User: The target is anthranilate phosphoribosyltransferase from Anaerolineae.

Target sequence: MTTSVNPTKLHQELLAAGLPVVSVASDGRVDYSRDLTTTEQITAAAVIAAHNTSQSTEEARIAAYFDSGISLQDLVFALWYKIMQGDATNADAIQASMDSINTTIH

Starting nanobody, numbered sequentially: EVQLVESGGGLVQPGGSLRLSCAASDYTFSYLLTGWYRQAPGKGREFVAAILDESNTRYADSVKGRFTISRDNSKNTVYLQMNSLRAEDTAVYYCAALDLRNVRADYWGQGTQVTVSS

Folding the sequences together gives this model.
């Protein structure tokens, strides 16, 4: 079973929606400082559902990048050239491949 | 918005150990390829180590067997354990990262000084 929760991100999303969130656990359980109103419960459910969908999409994309043949070495060289030379050529080529993959994964 | 903050540098005798930390400021940490680079006075930057996850690490030949890179996802932190330190390891150590969601985005720390001196 894969959990598609990013606790820090979900916490921020719930705060931005005006909910009285105290903490978000690694399994996605949310603790509030008080009982939620009915409207707040509906809002919280919508925020959590959107969060889970967004996380699932990002996980699928990242897996597809590596399945396509982008390697750890490619990424290390891309960062190294940006650091050493201010040269984004390798990063731009990798990103173009990622952009193409992203058109197929929503 | 991601900020990387290094800590753990200092003065140490040859043969000693230090652990450097690179803490990320938010949830973007989950998507980062993070590496350590160093720069000695009057020299160019040098790659030290990089980590994507516990099974995907890379080291410069000069540090293999002495340095270990690791990450703790619960603390949004990457560590560099440096053992058997030598005078030539003296440098400012920087952490840097690529965001796997947009590899044009890179992030840098401010650097932490490591001095190995007898």
């Amino acid at each position: 079973m894969t959990t598609s929760v990013n606790p820090t991100k979900l916490h921020q999303e719930l705060l931005a929606a005006g909910l009285p969130v105290v903490s978000v656990a690694s399994d996605g359980r949310v603790d509030y400082s008080r009982d939620l109103t009915t409207t707040e419960q509906i809002t919280a459910a919508a925020v959590i559902a959107a969060h889970n969908t967004s996380q699932s999409t990002e996980e699928a994309r990242i897996a597809a990048y590596f399945d396509s043949g982008i390697s750890l070495q490619d990424l290390v060289f891309a960062l190294w050239y940006k650091i050493m030379q201010g040269d984004a050529t390798n990063a731009d080529a990798i990103q173009a491949s990622m952009d193409s993959i992203n058109t197929t994964i929503h | 918005e991601v900020q990387l903050v290094e800590s753990g540098g200092g003065l140490v005798q040859p043969g000693g150990s230090l652990r450097l930390s690179c803490a990320a400021s938010d949830y973007t940490f989950s998507y980062l390829l993070t590496g350590w680079y160093r720069q000695a006075p009057g020299k160019g930057r040098e790659f030290v180590a990089a980590i994507l996850d516990e099974s995907n690490t890379r080291y410069a030949d000069s540090v293999k067997g002495r340095f270990t890179i690791s990450r703790d996802n619960s603390k949004n932190t990457v560590y560099l354990q440096m053992n058997s330190l030598r005078a030539e390891d003296t440098a400012v150590y920087y952490c840097a990262a690529l965001d796997l969601r947009n590899v044009r985005a890179d992030y840098w720390g401010q650097g932490t000084q490591v001095t190995v001196s007898s």

Model: All structures and outcomes here are computed predictions, not laboratory measurements.

User: The first design changes the binder's R to S at position 58, R to D at 101, V to L at 103 and R to Y at 104. R58 hydrogen-bonds to target Q73, V103 lies against target I94 and M98, and R101 and R104 form salt bridges with target E58 and D92. What happens?

Model: The modelled interface deteriorates sharply, so the starting nanobody remains the template. Both salt bridges disappear, and D101 puts a negative charge beside target E58. Repulsion probably contributes, though no change is tested alone.

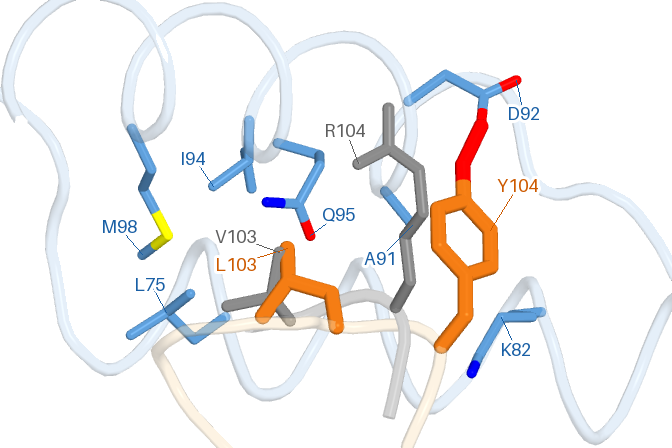
V to L at position 103 and R to Y at 104 near target K82 and Q95, with old side chains gray, new ones orange and target residues blue. Dashes in these pictures mark polar contacts in a single prediction; the description keeps to bonds found in a majority of the models.

User: What about Y to P at position 31, L to Y at 33, R to N at 104 and D to Y at 106? In order, the old residues contact target Q55 and E58, L75 and V76, D92, and K82.

Model: The modelled interface deteriorates greatly. The binder cannot be placed reliably, so its new contacts are unknown.

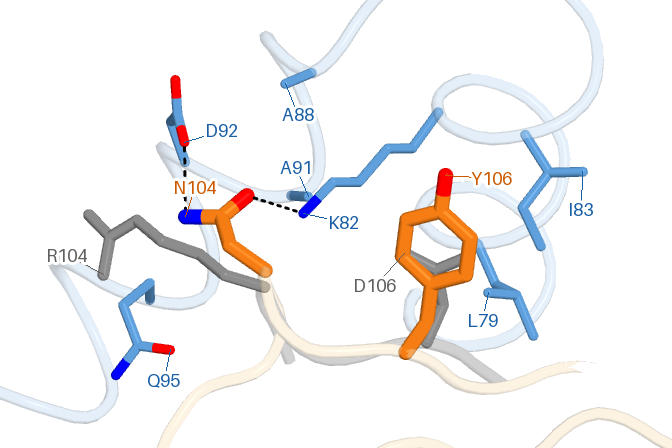
R to N at position 104 and D to Y at 106, near target K82 and D92.

User: Next come Y to L at position 27, Y to K at 31, R to L at 101 and R to T at 104. Y27 touches target T8 and K9, Y31 hydrogen-bonds to target Q55 and E58, and the arginines pair with target E58 and D92.

Model: The modelled interface improves, and this design becomes the template. K31 forms a salt bridge with target E58 and keeps the bond to Q55, while L101 rests against target E58 and I62. T104 loses the salt bridge but retains a backbone hydrogen bond to target K82, and L27 only grazes the target. Plausibly, lysine takes over the charge pairing while leucine covers nonpolar surface, but the credit belongs to the whole set.

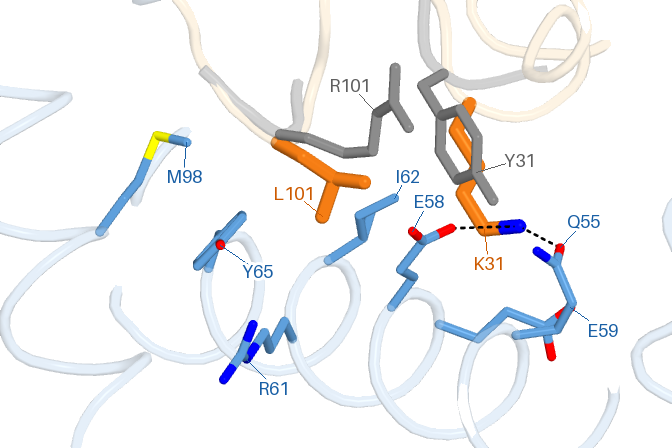
Y to K at position 31 and R to L at 101, near target Q55, E58 and I62.

User: And L to I at position 27 with V to I at 103? L27 skims target N6 and T8, while V103 nestles among target L75, I94, Q95 and M98.

Model: The modelled interface deteriorates markedly. I27 has no stable contact, I103 keeps valine's partners and adds target A91, and binder R58 loses its hydrogen bond. These small differences do not explain so large a drop.

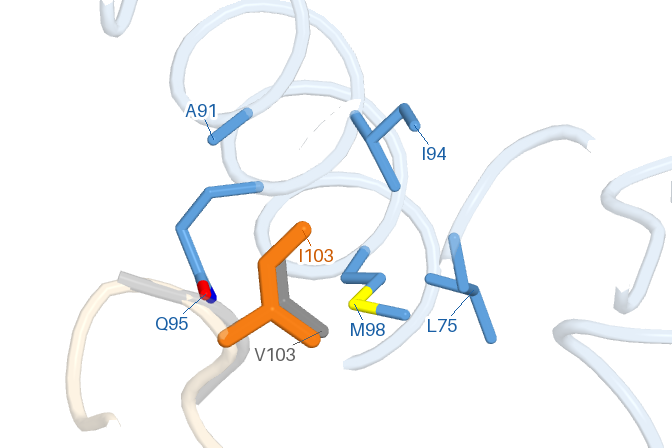
V to I at position 103, among target L75, I94 and M98.

User: Consider N to F at position 56, R to S at 58, L to I at 98 and L to V at 101. N56 brushes target L72, R58 bonds to target Q73, and the leucines meet target L75 and I62, respectively.

Model: Here the modelled interface deteriorates severely, with no dependable placement. Side chains that branch nearer the backbone may fit the leucine sites poorly.

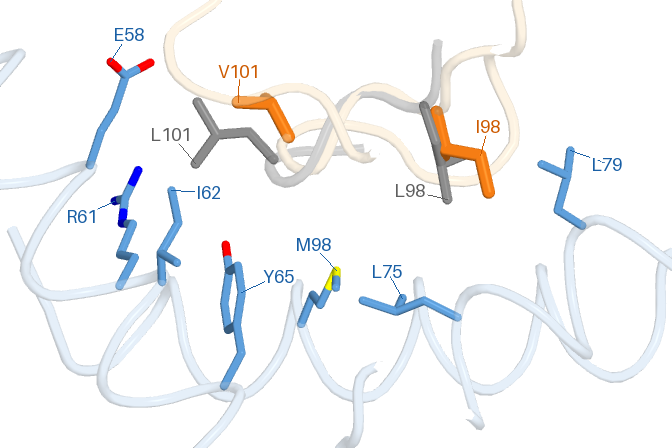
L to I at position 98 and L to V at 101, near target I62, L75 and L79.

User: What follows from L to I at position 27, K to H at 31, A to G at 50 and V to G at 103? L27 and A50 lightly touch target N6 and V76, respectively, K31 pairs with target E58, and V103 contacts target I94 and M98.

Model: A large deterioration of the modelled interface, leaving the binding arrangement uncertain. Glycine removes nonpolar bulk and histidine is mostly uncharged, either of which could matter.

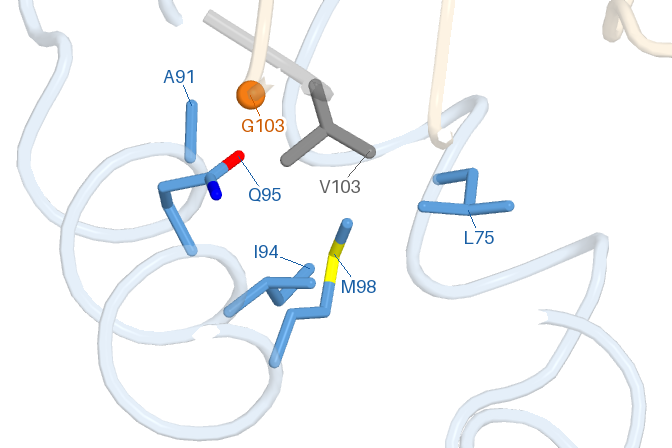
V to G at position 103, overlaid on the earlier pose beside target I94 and M98.

User: Another design has T to M at position 28, L to F at 33, T to S at 57 and L to A at 98. The threonines graze target N6 and L72, L33 touches target L72 and L75, and L98 also meets L75.

Model: The modelled interface deteriorates substantially. F33 additionally reaches target V76 and L79, but M28, S57 and A98 make only faint contact, and binder R58 loses its hydrogen bond. The ring may be a poor substitute for the packing lost at 98.

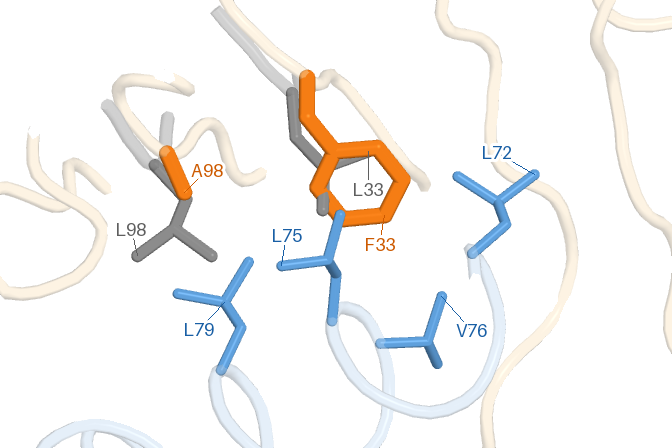
L to F at position 33 and L to A at 98, facing target L72, L75 and L79.

User: How about L to Y at position 52, R to V at 58, L to D at 98 and L to W at 101? Their current target partners include F66, Q73, L75 and I62, respectively.

Model: The modelled interface deteriorates heavily, and no trustworthy pose emerges. Burying aspartate's charge against a nonpolar helix is one likely cost.

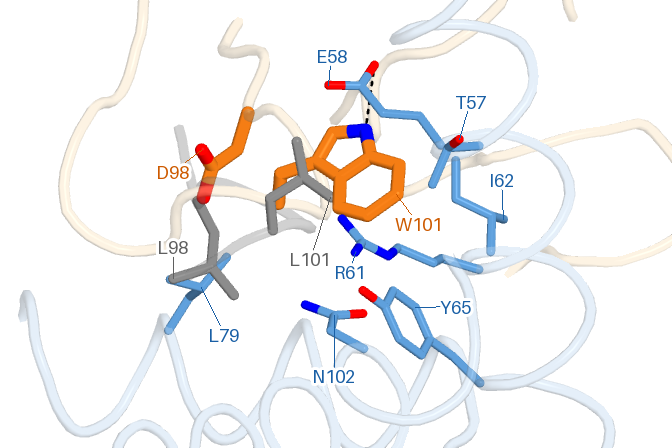
L to D at position 98 and L to W at 101, near target I62, Y65 and L79.

User: What about T to A at position 28 and L to Q at 33? T28 skims target N6, and L33 lies against target L72 and L75.

Model: With this pair the modelled interface improves, and both changes enter the template. A28 still skims target N6, Q33 keeps both leucine partners, and binder L98 regains a contact with target L79 that the starting nanobody has. Glutamine's flexible chain may let its neighbours settle, though the contacts explain little and neither change is isolated.

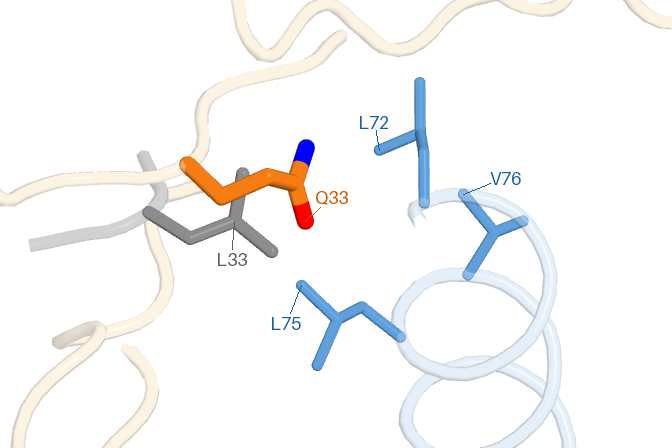
L to Q at position 33, beside target L72, L75 and V76.

User: Take L to F at position 52 and L to I at 100. L52 touches target F66 and L72, and L100 touches target I62 and F66.

Model: The modelled interface deteriorates steeply. F52 trades target L72 for I62, and I100 adds target L75 while Q33 loses it. Side-chain shape seems to matter here beyond hydrophobicity.

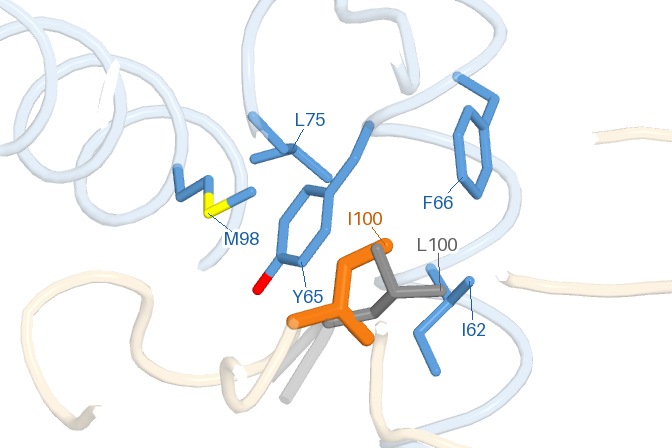
L to I at position 100, near target I62, F66 and L75.

User: And K to Y at position 31, Q to L at 33, N to I at 56 and T to G at 104? K31 pairs with target E58, Q33 and N56 meet target L72, and T104 contacts target K82 and Q95.

Model: The modelled interface deteriorates greatly, and the binder's position is unresolved. Losing lysine's salt bridge may be part of the cause.

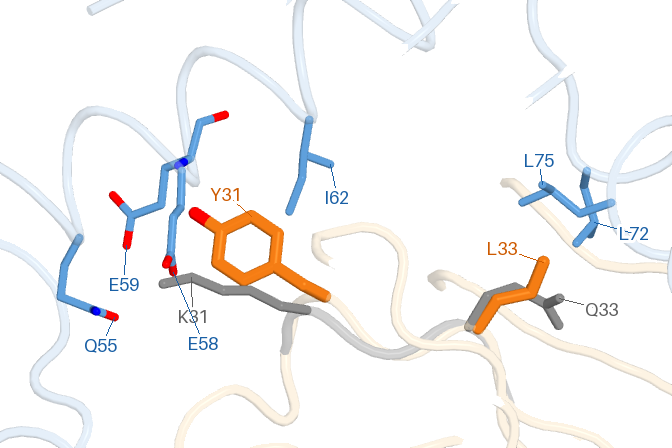
K to Y at position 31 and Q to L at 33, overlaid on the earlier pose near target E58 and L72.

User: Next are L to S at position 98 and N to I at 102. L98 sits against target L75 and L79, while N102 hardly reaches target Q95 and M98.

Model: A severe deterioration of the modelled interface follows, without a reliable pose. Serine is probably too small and polar to cover those target leucines, though I102 may also contribute.

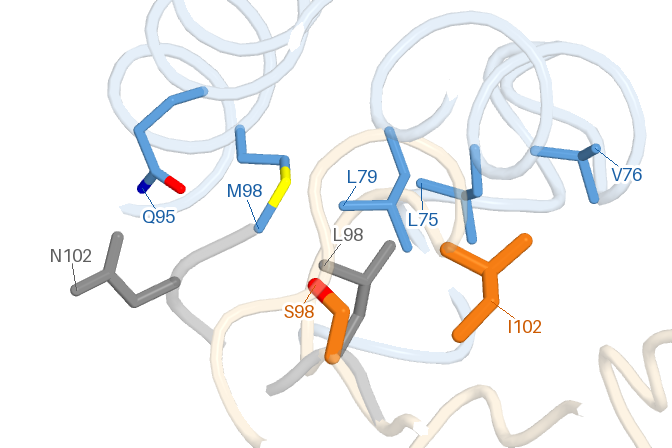
L to S at position 98 and N to I at 102, overlaid on the earlier pose near target L75, L79 and M98.

User: What of L to F at position 98, L to V at 100, L to N at 101 and T to G at 104? The leucines cover target L75, L79, F66 and I62, and T104's backbone bonds to target K82.

Model: The modelled interface deteriorates sharply. New contacts cannot be assigned, but reshaping these leucines together plausibly disrupts the loop's nonpolar face.

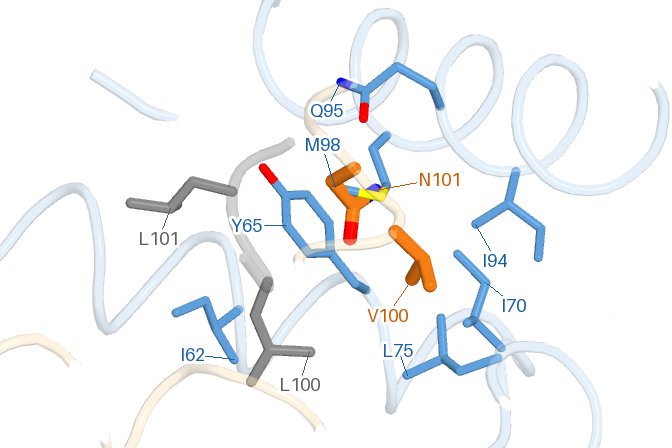
L to V at position 100 and L to N at 101, overlaid on the earlier pose near target I62 and Y65.

User: Suppose the changes are K to Y at position 31 and D to A at 106. The old residues form salt bridges with target E58 and K82, respectively.

Model: Then the modelled interface deteriorates markedly. The binder shifts, Y31 finds no lasting partner, and A106 touches target M84. The lost charge pairs may help hold the binder in register.

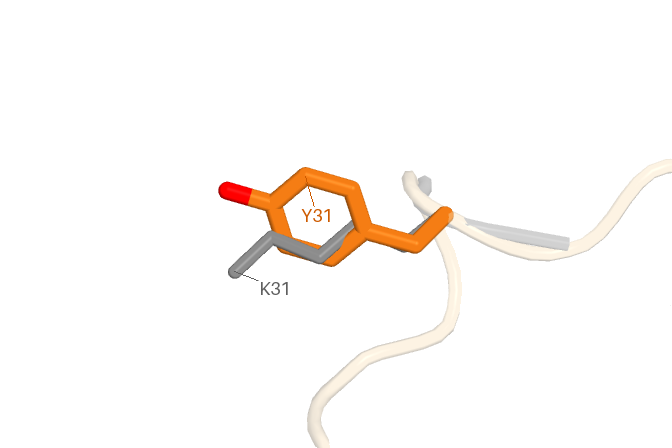
K to Y at position 31, with the old binder overlaid on the new pose and no target residue close enough to draw.

User: How do A to S at position 28, Q to L at 33, L to I at 52 and L to R at 101 fare? A28 grazes target N6, Q33 and L52 share target L72, and L101 touches target E58 and I62.

Model: The modelled interface deteriorates considerably. S28 gains a hydrogen bond to target N6, L33 and I52 keep the same partners, and R101 pairs with target E58 but leaves I62. The added polar bonds may not repay the altered packing.

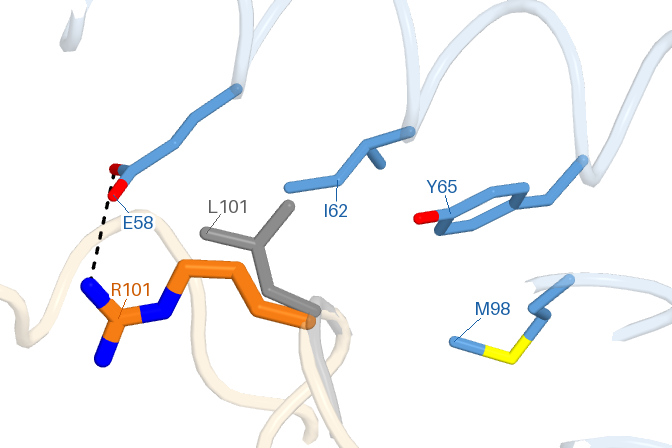
L to R at position 101, beside target E58 and I62.

User: And L to Y at position 100 with L to V at 101? Both leucines touch target I62, with L100 also against target F66.

Model: The modelled interface deteriorates drastically, giving no credible placement. Tyrosine may crowd the site while valine falls short of it.

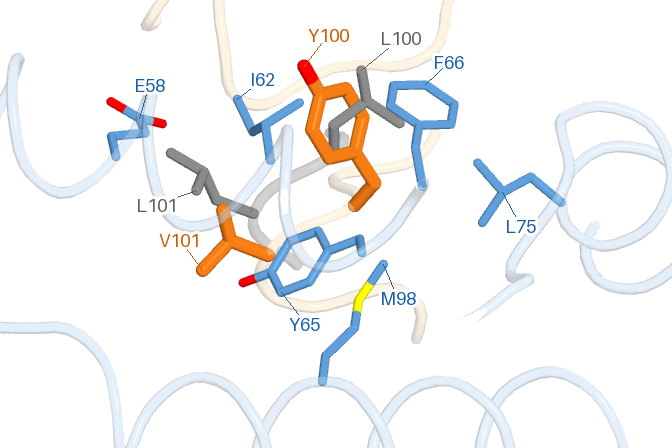
L to Y at position 100 and L to V at 101, near target I62 and F66.

User: Consider L to W at position 98 and L to S at 100. L98 covers target L75 and L79, and L100 covers target I62 and F66.

Model: Again the modelled interface deteriorates greatly, and the pose is uncertain. Too much bulk at 98 or too little nonpolar surface at 100 could be responsible.

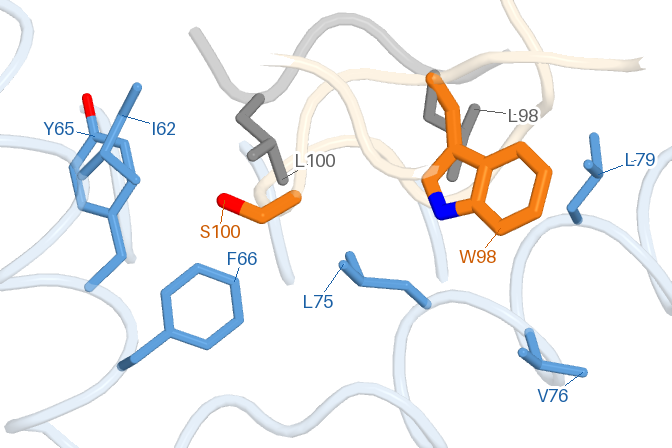
L to W at position 98 and L to S at 100, overlaid on the earlier pose near target F66, L75 and L79.

User: What about L to N at position 27, L to N at 52, R to T at 58 and L to M at 101? In order, they touch target P7 and S26, F66 and L72, L72 and Q73, and E58 and I62.

Model: The modelled interface deteriorates by a wide margin. T58 and M101 keep the same partners, N27's backbone bonds to target N6, and N52 loses target F66. Uncovering that aromatic ring is a possible cause.

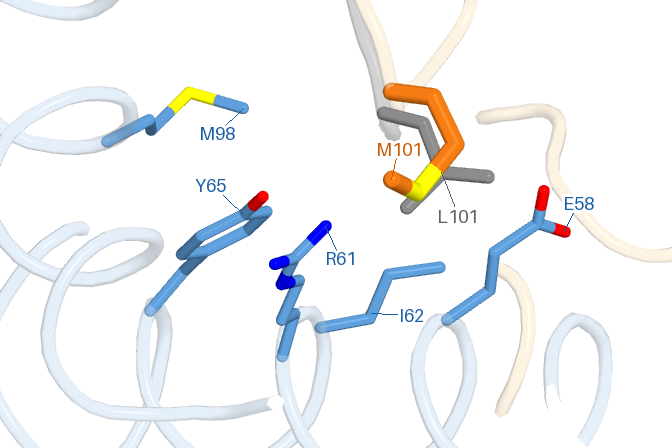
L to M at position 101, near target E58, I62 and Y65.

User: Take D to S at position 26, R to Q at 58, L to I at 100 and V to P at 103. D26 brushes target N6, R58 bonds to target Q73, L100 meets target I62 and F66, and V103's backbone bonds to target Q95.

Model: The modelled interface deteriorates strongly, with no well-defined pose. Proline restricts the backbone and lacks an amide hydrogen, so it might disturb the loop's bond to target Q95.

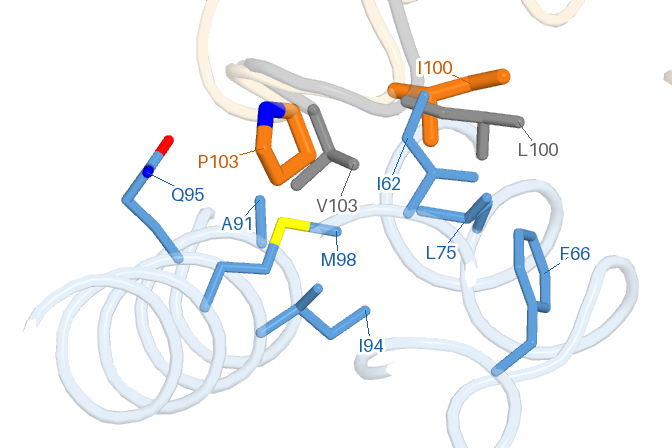
L to I at position 100 and V to P at 103, near target F66, I94 and Q95.

User: Which design is best overall?

Model: The template carrying L27, A28, K31, Q33, L101 and T104, whose modelled interface improves greatly on the start and is predicted with confidence.

Its sequence: EVQLVESGGGLVQPGGSLRLSCAASDLAFSKLQTGWYRQAPGKGREFVAAILDESNTRYADSVKGRFTISRDNSKNTVYLQMNSLRAEDTAVYYCAALDLLNVTADYWGQGTQVTVSS

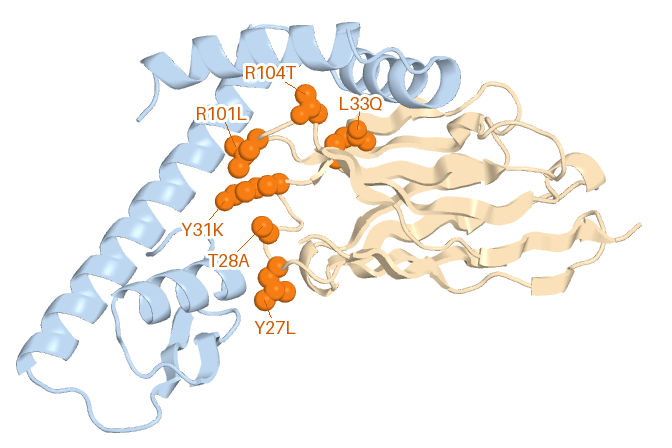
The whole final complex, with the target pale blue, the binder pale orange and side chains that differ from the start as orange spheres.

User: What does this target want from a binder?

Model: The predictions favor medium-sized aliphatic side chains against its helices: binder L52 and L100 around target F66, L101 on target I62, L98 on target L75 and L79, and V103 beside target I94 and M98. The binder's framework aromatics Y37, F47 and W108 extend this surface over target V76, L79 and I83.

Around that core, they favor complementary charges, with K31 facing target E58 and D106 facing target K82. The best design also places Q33 against target L72 and L75, bonds R58 to target Q73, and uses the backbones of V103 and T104 to bond to target Q95 and K82.

Because the changes come in groups, rules for single positions remain inferences. Still, the predictions argue against a negative charge near target E58, against removing the K31 and D106 salt bridges, and against polar, tiny or bulky replacements in the aliphatic core. Even designs that swap in isoleucine fare poorly, so the predictions favor preserving the shapes of those leucines and the valine.